Side-chain substitutions in a minibinder against a ribonuclease 3 domain

A leucine, set on a strand between a proline and a tyrosine, marked the site studied here. It belonged to the target, the double-stranded RNA-binding (DRBM) domain of ribonuclease 3 from Rhizobium etli.

Target sequence: DAKTELQEWSHAKFGVTPLYRVDERSGPDHDPRFKVTVEVAGIKPETGVERSKRAAEQVAATKMLEREGI

Starting minibinder, 89 residues: MKEDFEEVLREVKRYALLYYKYRREEDPDEDIEEFAEDVVEMFLENRFEDRAREYFGPRADDPEFWEDYARRLYERVVEALREYRRRTQ

Backbone model:
């Protein structure tokens, strides 16, 4: 699970927990889209877009893990 | 209350200081007050999420409680960031 992996890495490397922020919610109520940014202190943020907040968080975490070579 | 304010403060101060170091490199003109407000808000949302009632009981449903709780953290975080900036300039 990408969020769990990022948490473990963030804690090991920086001693902090990743923070997620909902930047934008769009789309109709029955088909919403959430844009989420994940921040880990000391590195540039990443974003994810999905149909739920938690799914968007997983995408953002996956992108950050991939960018950082984890 | 089941949650110790000073423990939460210690955590958010640590996070804010680490983030501030990064933000100064990207934006040397970073507004400490705006930065601190953003970090405290984001930290509280992530720290407690849907489980705030477990930590604070029914008060977790009161917007005034959160405004006061966040303000108290914010004031202490601003103080810490300003001190850090002074020492490192």
């Amino acid at each position: 699970d990408a969020k769990t992996e990022l948490q473990e890495w963030s804690h090991a490397k920086f001693g902090v927990t990743p923070l997620y922020r909902v930047d934008e919610r769009s789309g109709p109520d029955h088909d919403p889209r959430f844009k989420v940014t994940v921040e880990v202190a000391g590195i540039k943020p990443e974003t994810g877009v999905e149909r739920s907040k938690r799914a968007a968080e997983q995408v953002a975490a996956t992108k950050m893990l991939e960018r950082e070579g984890i | 209350m089941k949650e110790d304010f000073e423990e939460v403060l210690r955590e958010v101060k640590r996070y804010a200081l680490l983030y501030y170091k990064y933000r100064r490199e990207e934006d040397p003109d970073e507004d400490i007050e705006e930065f601190a407000e953003d970090v405290v808000e984001m930290f509280l949302e992530n720290r407690f999420e849907d489980r705030a009632r477990e930590y604070f009981g029914p008060r977790a449903d009161d917007p005034e409680f959160w405004e006061d709780y966040a303000r108290r953290l914010y004031e202490r975080v601003v103080e810490a960031l300003r001190e850090y900036r002074r020492r490192t300039q």

Every structure and every effect on binding described here was computed rather than measured, each verdict resting on how a modelled interface was judged. Each mutant was made from the running best and compared with it. At first that was the starting design, which could not be placed reliably on the target.

Tyr19Leu/Tyr22Asn, in the binder's first helix, was expected to lower affinity for the target. Two aromatic rings gave way to a smaller hydrophobic group and a short amide. The mutant had no dependable placement either, so the loss could not be traced to a contact or to one substitution.

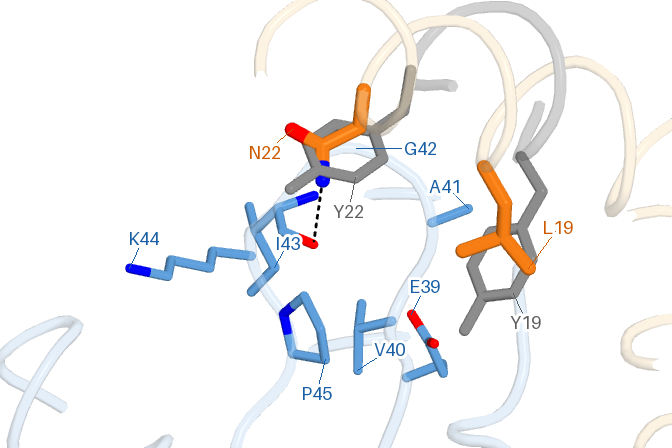
Tyr19Leu/Tyr22Asn, with old side chains in gray, new ones in orange and target residues Glu39 through Pro45 in blue. Here and below, any dashes link polar atoms that lie close in one sampled model; the description keeps to bonds found in a majority of the models.

The predicted effect on affinity of Asn46Asp, in the binder's second helix, was detrimental. The binding geometry stayed uncertain. Aspartate has nearly the shape of asparagine, so the likely cost was the added negative charge or the loss of the amide's ability to donate hydrogen bonds.

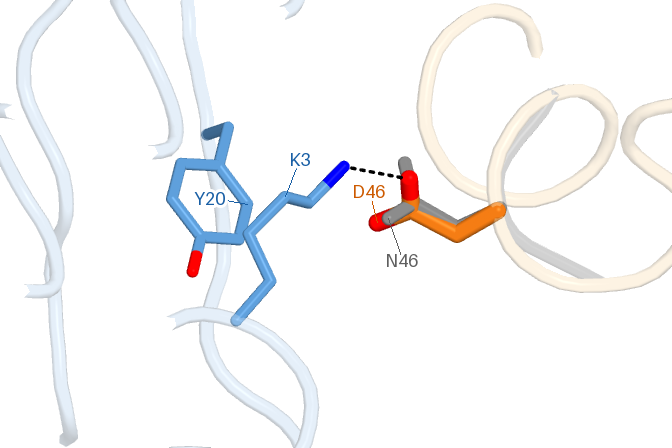
Asn46Asp with target Lys3 and Tyr20, the old binder laid onto the new pose.

The Arg14Phe/Tyr19Asn variant was predicted to bind the target worse. On the binder's first helix, a positive charge became an aromatic ring and a ring became a small polar group. No trustworthy complex emerged to show which mattered.

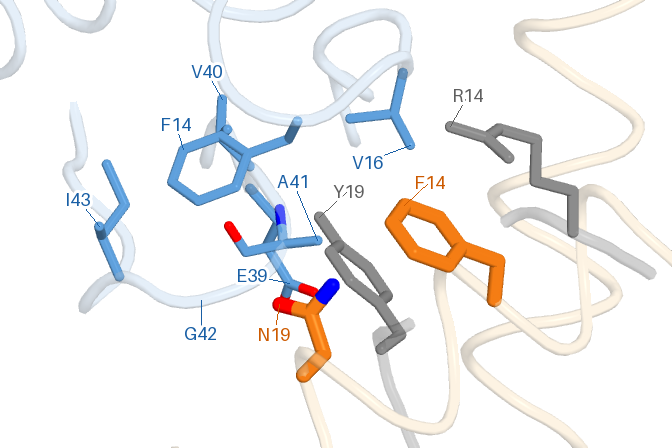
Arg14Phe/Tyr19Asn with target Phe14, Val16 and Glu39 through Ile43.

Tyr22Glu in the binder was expected to weaken affinity. Its contacts could not be assigned, but as a lone substitution it suggested that this spot on the first helix suited a large, mostly nonpolar side chain better than a carboxylate.

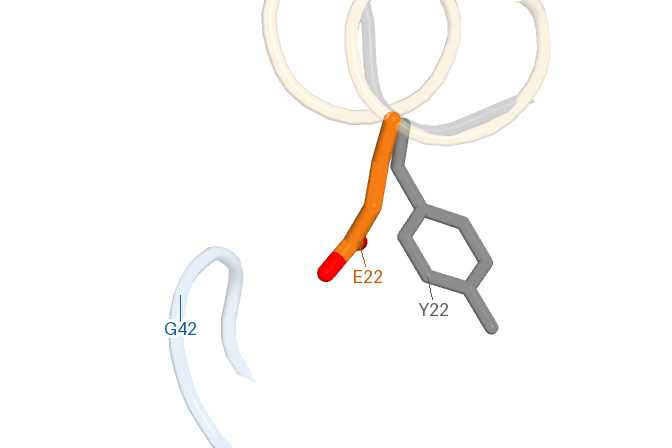
Tyr22Glu with target Gly42, the old binder laid onto the new pose.

For Tyr15Arg, the computed effect on affinity was detrimental. A long, positively charged side chain replaced a ring on the binder's first helix. The model again settled on no clear arrangement, leaving the cause open.

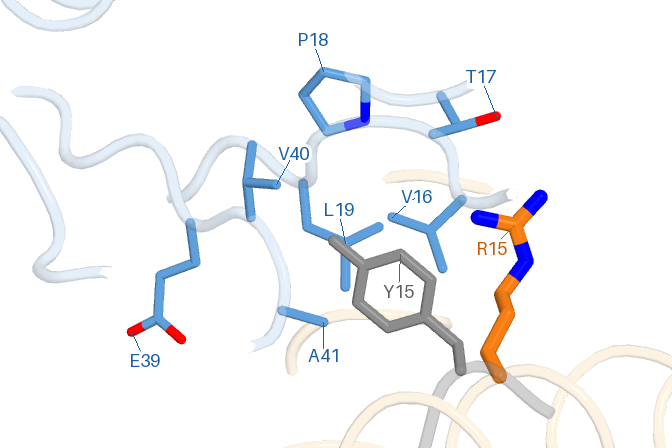
Tyr15Arg with target Val16 through Leu19 and Glu39 through Ala41.

As for the Arg14Gln/Asn46Tyr variant, it was modelled as binding worse. It removed a charge from the binder's first helix and put a bulky ring in place of a small amide on the second. Its docking was unresolved, and either substitution could have been responsible.

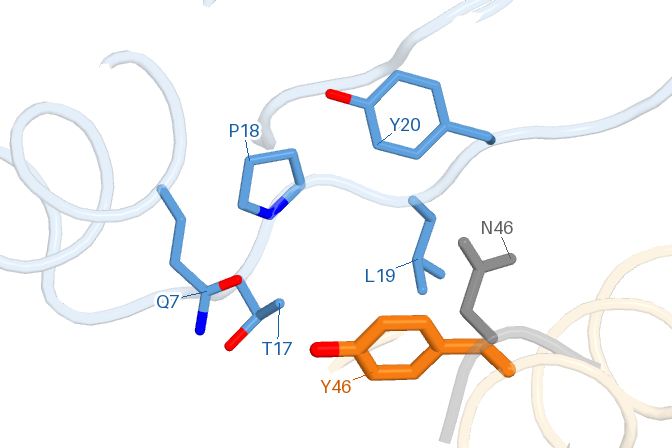
Asn46Tyr with target Gln7 and Thr17 through Tyr20.

Tyr22Gly/Asn46Ile in the binder was expected to reduce affinity. Glycine offers no side chain and tends to destabilize helices, while the isoleucine side chain cannot form hydrogen bonds. Both were plausible costs, though there were no reliable contacts to check them against.

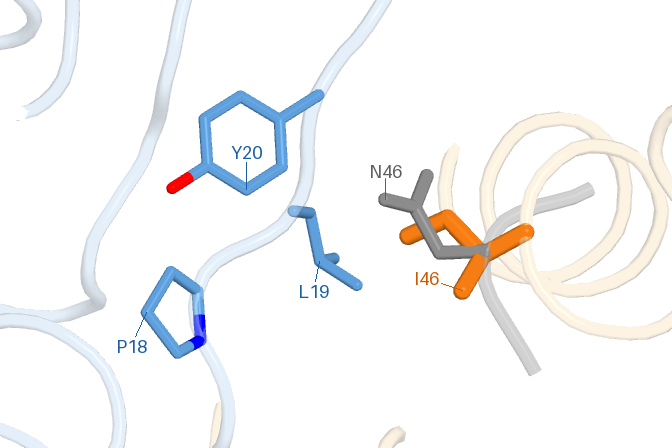
Asn46Ile with target Pro18, Leu19 and Tyr20.

The effect of Met42Asp/Asn46Glu on predicted affinity was unfavorable. The pair put negative charges about a turn apart on the binder's second helix. Carboxylates are costly to bury and can repel each other, but with the placement still unsettled this remained conjecture.

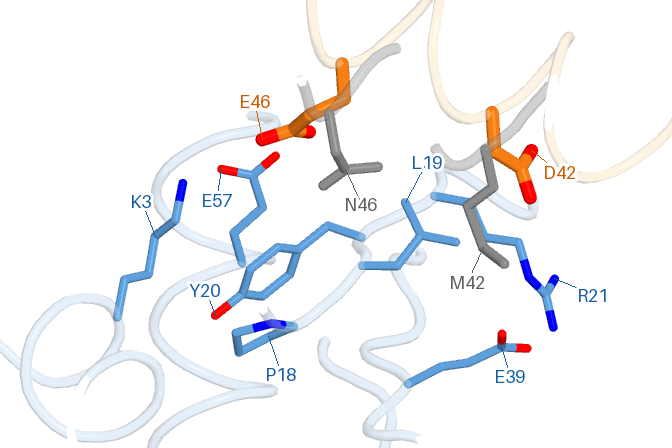
Met42Asp/Asn46Glu with target residues including Pro18, Leu19, Tyr20 and Arg21.

With the Lys13Leu variant, the prediction was that it bound about the same. Trading a charge for a hydrophobic group here on the binder's first helix did not yield a well-defined complex, and the substitution was not kept.

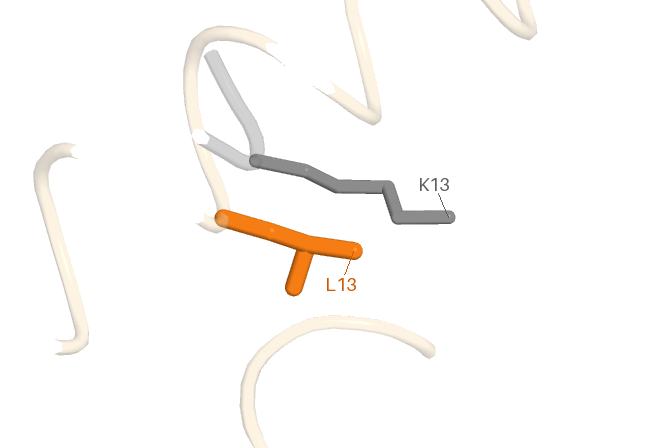
Lys13Leu, with no target residue close enough to be drawn.

Arg14Glu/Tyr22Lys in the binder was expected to lower affinity. It reversed one charge on the first helix and introduced another in place of a ring. The binder's position on the target stayed in doubt, and the two effects could not be separated.

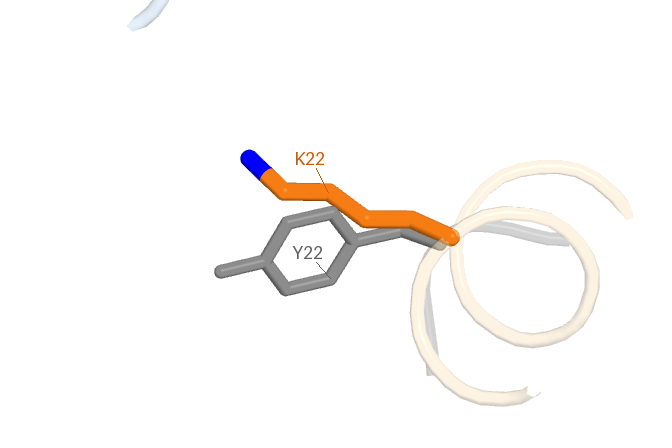
Tyr22Lys, the old binder laid onto the new pose, with no target residue near enough to be drawn.

No real effect on affinity was expected from Tyr22Leu. Contacts were still undefined, but the comparison was useful: binder position 22 tolerated leucine, whereas glutamate alone had fared worse, as had the pairs containing asparagine, glycine or lysine. Nonpolar bulk seemed to matter more than the ring itself. The starting design remained the running best.

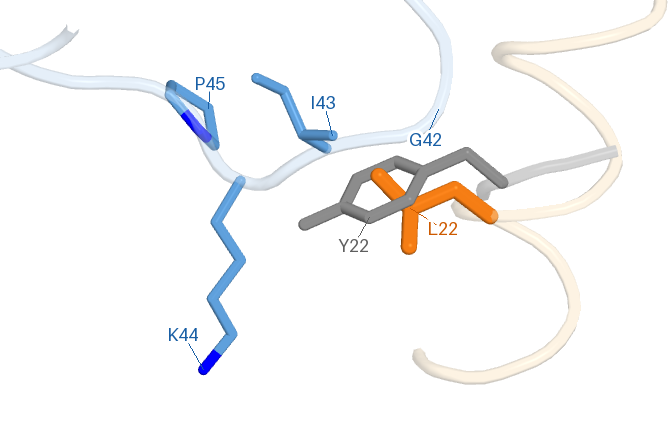
Tyr22Leu with target Gly42, Ile43, Lys44 and Pro45.

The Tyr15Glu/Glu49Asp variant was predicted to bind the target better, and it became the running best. The binder now took up a well-defined position. Its Glu15, on the first helix, lay against target Val16 and Thr17 and hydrogen-bonded to the backbone of Thr17. Its Asp49, in a loop, formed salt bridges with Lys53 and Arg54 on a target helix.

Both arrangements made chemical sense, since a carboxylate can accept a hydrogen bond from an exposed backbone NH in a loop or pair with a basic patch. Because the substitutions arrived together, neither could be given the credit alone, and both were carried forward.

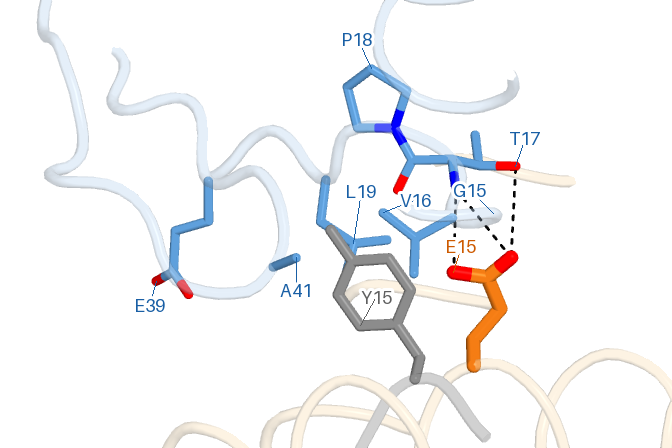
Tyr15Glu with target Gly15 through Leu19, Glu39 and Ala41.

Met42Leu in the binder was expected to raise affinity for the target. From the second helix, methionine had rested against the target's strand residues Leu19 and Arg21, and leucine did the same. Elsewhere, binder Tyr19 lost a hydrogen bond to the backbone of target Ala41, so the contacts did not explain the gain. Possibly leucine, with fewer rotatable bonds, covered the same patch while giving up less freedom. Leu42 joined the running best.

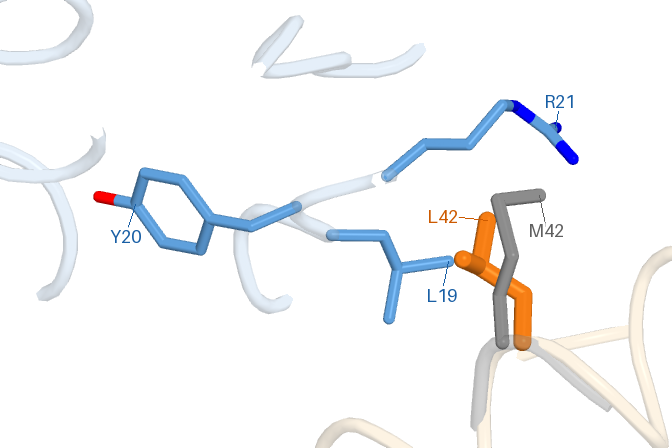
Met42Leu with target Leu19, Tyr20 and Arg21.

The predicted effect on affinity of Asn46Gln was severely detrimental. Binder Asn46 had sat against target Leu19 and hydrogen-bonded to the backbone of target Tyr20. With glutamine, the binder could no longer be placed with confidence. Glutamine carries the same amide one methylene farther out, and a strand's backbone has little freedom to move and meet it, so reach appeared to be critical here. Asn46 stayed.

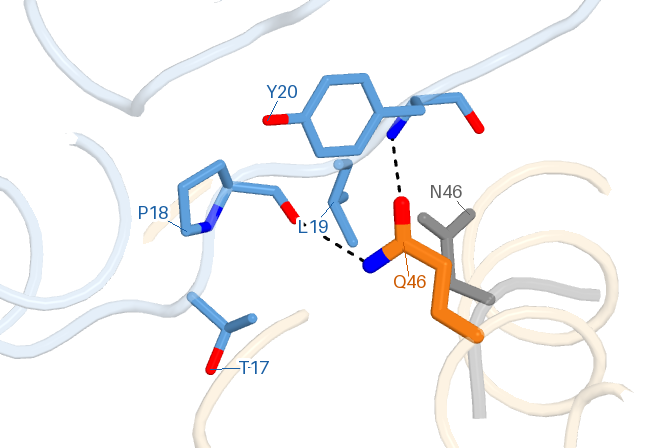
Asn46Gln with target Thr17, Pro18, Leu19 and Tyr20.

As for the Glu15Ala variant, it was computed to bind far worse. In the running best, binder Glu15 lay against target Val16 and Thr17 and hydrogen-bonded to both the backbone and the side chain of Thr17. Alanine only grazed Val16. Binder Tyr19 also lost its hydrogen bond to the Thr17 backbone, while regaining the one to the backbone of target Ala41. That exchange evidently did not make up for releasing Thr17, and Glu15 was retained.

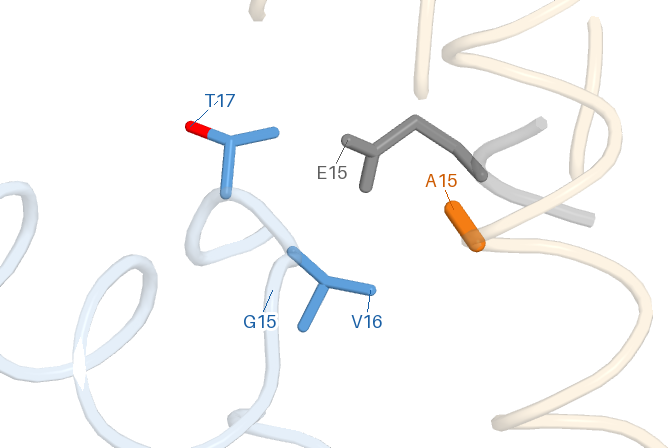
Glu15Ala with target Gly15, Val16 and Thr17.

Asn46Ile in the binder, this time on its own, was expected to lower affinity sharply. Where asparagine had touched target Leu19 and bonded to the Tyr20 backbone, the mutant gave no reliable complex. A hydrophobic group might look attractive beside a leucine, but it apparently could not stand in for a precisely placed amide.

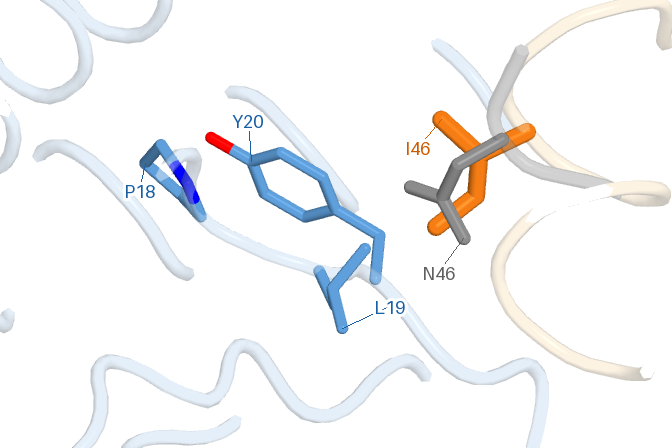
Asn46Ile with target Pro18, Leu19 and Tyr20, the mutant laid onto the earlier design's pose.

From Glu15Gln, essentially no effect on affinity was expected. Glutamine kept the contact with target Val16 and the hydrogen bond to the Thr17 backbone, though it gave up the packing against Thr17 and the bond to its side chain. Set beside alanine, and the earlier tyrosine and arginine, this suggested that binder position 15 needed a hydrogen-bond acceptor of suitable length more than a negative charge. The running best kept glutamate.

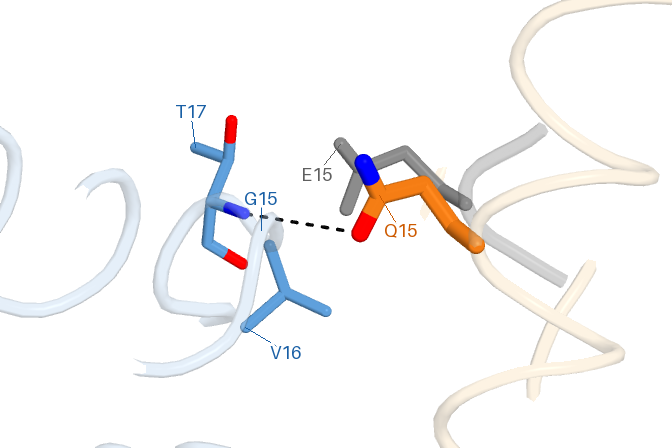
Glu15Gln with target Gly15, Val16 and Thr17.

With the Val39Phe variant, the prediction was that it bound better. Valine, on the binder's second helix, had scarcely reached target Leu19, whereas phenylalanine settled against it. The larger side chain probably buried more nonpolar surface around a leucine already contacted by binder Leu42 and Asn46. This mutant became the running best.

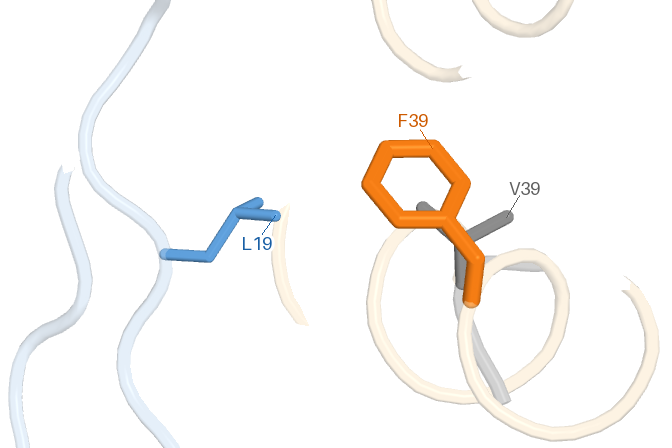
Val39Phe with target Leu19.

Asp49Tyr in the binder was expected to lower affinity for the target. The loop aspartate had formed salt bridges with target Lys53 and Arg54. Tyrosine instead lay against target Arg54 and Glu57 and hydrogen-bonded to them, while binder Asn46 lost its packing against target Tyr20. The new contacts seemed a poor trade for compact charge pairing, although the change at Asn46 may have contributed. The substitution was dropped.

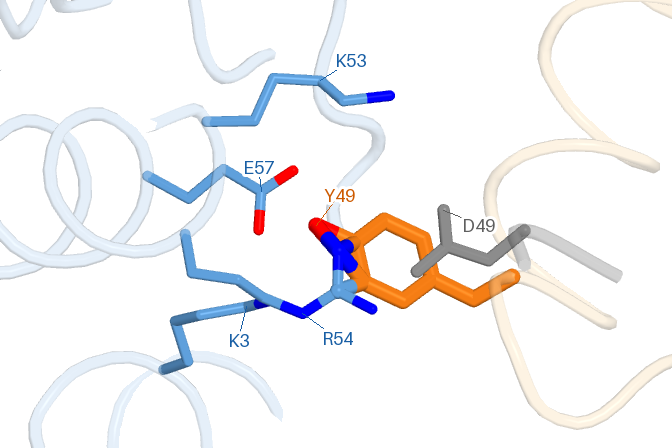
Asp49Tyr with target Lys3, Lys53, Arg54 and Glu57.

The best design overall carried Tyr15Glu/Val39Phe/Met42Leu/Glu49Asp. It was predicted to bind far better than the starting design, and its interface was modelled with confidence.

Final sequence: MKEDFEEVLREVKREALLYYKYRREEDPDEDIEEFAEDFVELFLENRFDDRAREYFGPRADDPEFWEDYARRLYERVVEALREYRRRTQ

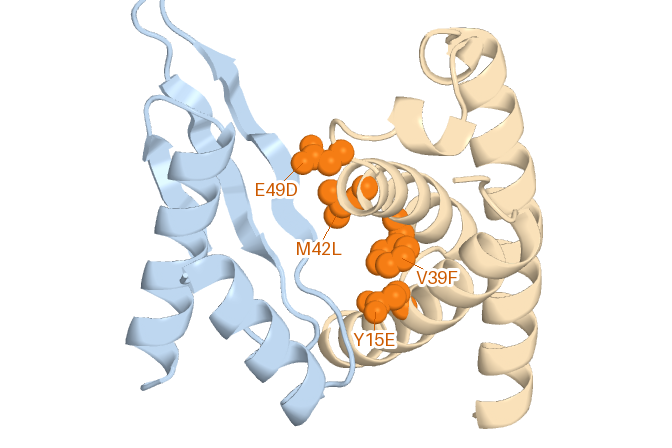
The whole final complex, with the target in pale blue, the binder in pale orange and the side chains that differ from the start as orange spheres.

Taken together, the predictions favored a binder that surrounded target Leu19 with nonpolar side chains: phenylalanine at binder position 39, leucine at 42 and the ring of Tyr19. That tyrosine also touched target Val16 and Glu39 through Ala41 and bonded to the backbones of Thr17 and Glu39, although it was never replaced on its own. Nearby, binder Leu18 covered target Val16, and binder Tyr22 rested on target Ala41 and Gly42, at a position where leucine had served about as well in the starting design.

The predictions also favored polar groups that reached the target's backbone, namely asparagine at binder position 46 for Tyr20, and glutamate or glutamine at 15 for Thr17. Binder Arg14 added a hydrogen bond to the backbone of target Gly15. Acidic groups met the target's basic residues, with binder Asp49 facing Lys53 and Arg54, and the untested binder residues Asp38 and Asp50 pairing with target Arg21 and Arg54, respectively.

The choices to avoid, by predicted affinity, were above all a longer amide or a hydrophobic group at binder position 46 and a side chain as short as alanine at 15. Aspartate at 46, arginine at 15, glutamate at 22 and tyrosine at 49 were also disfavored.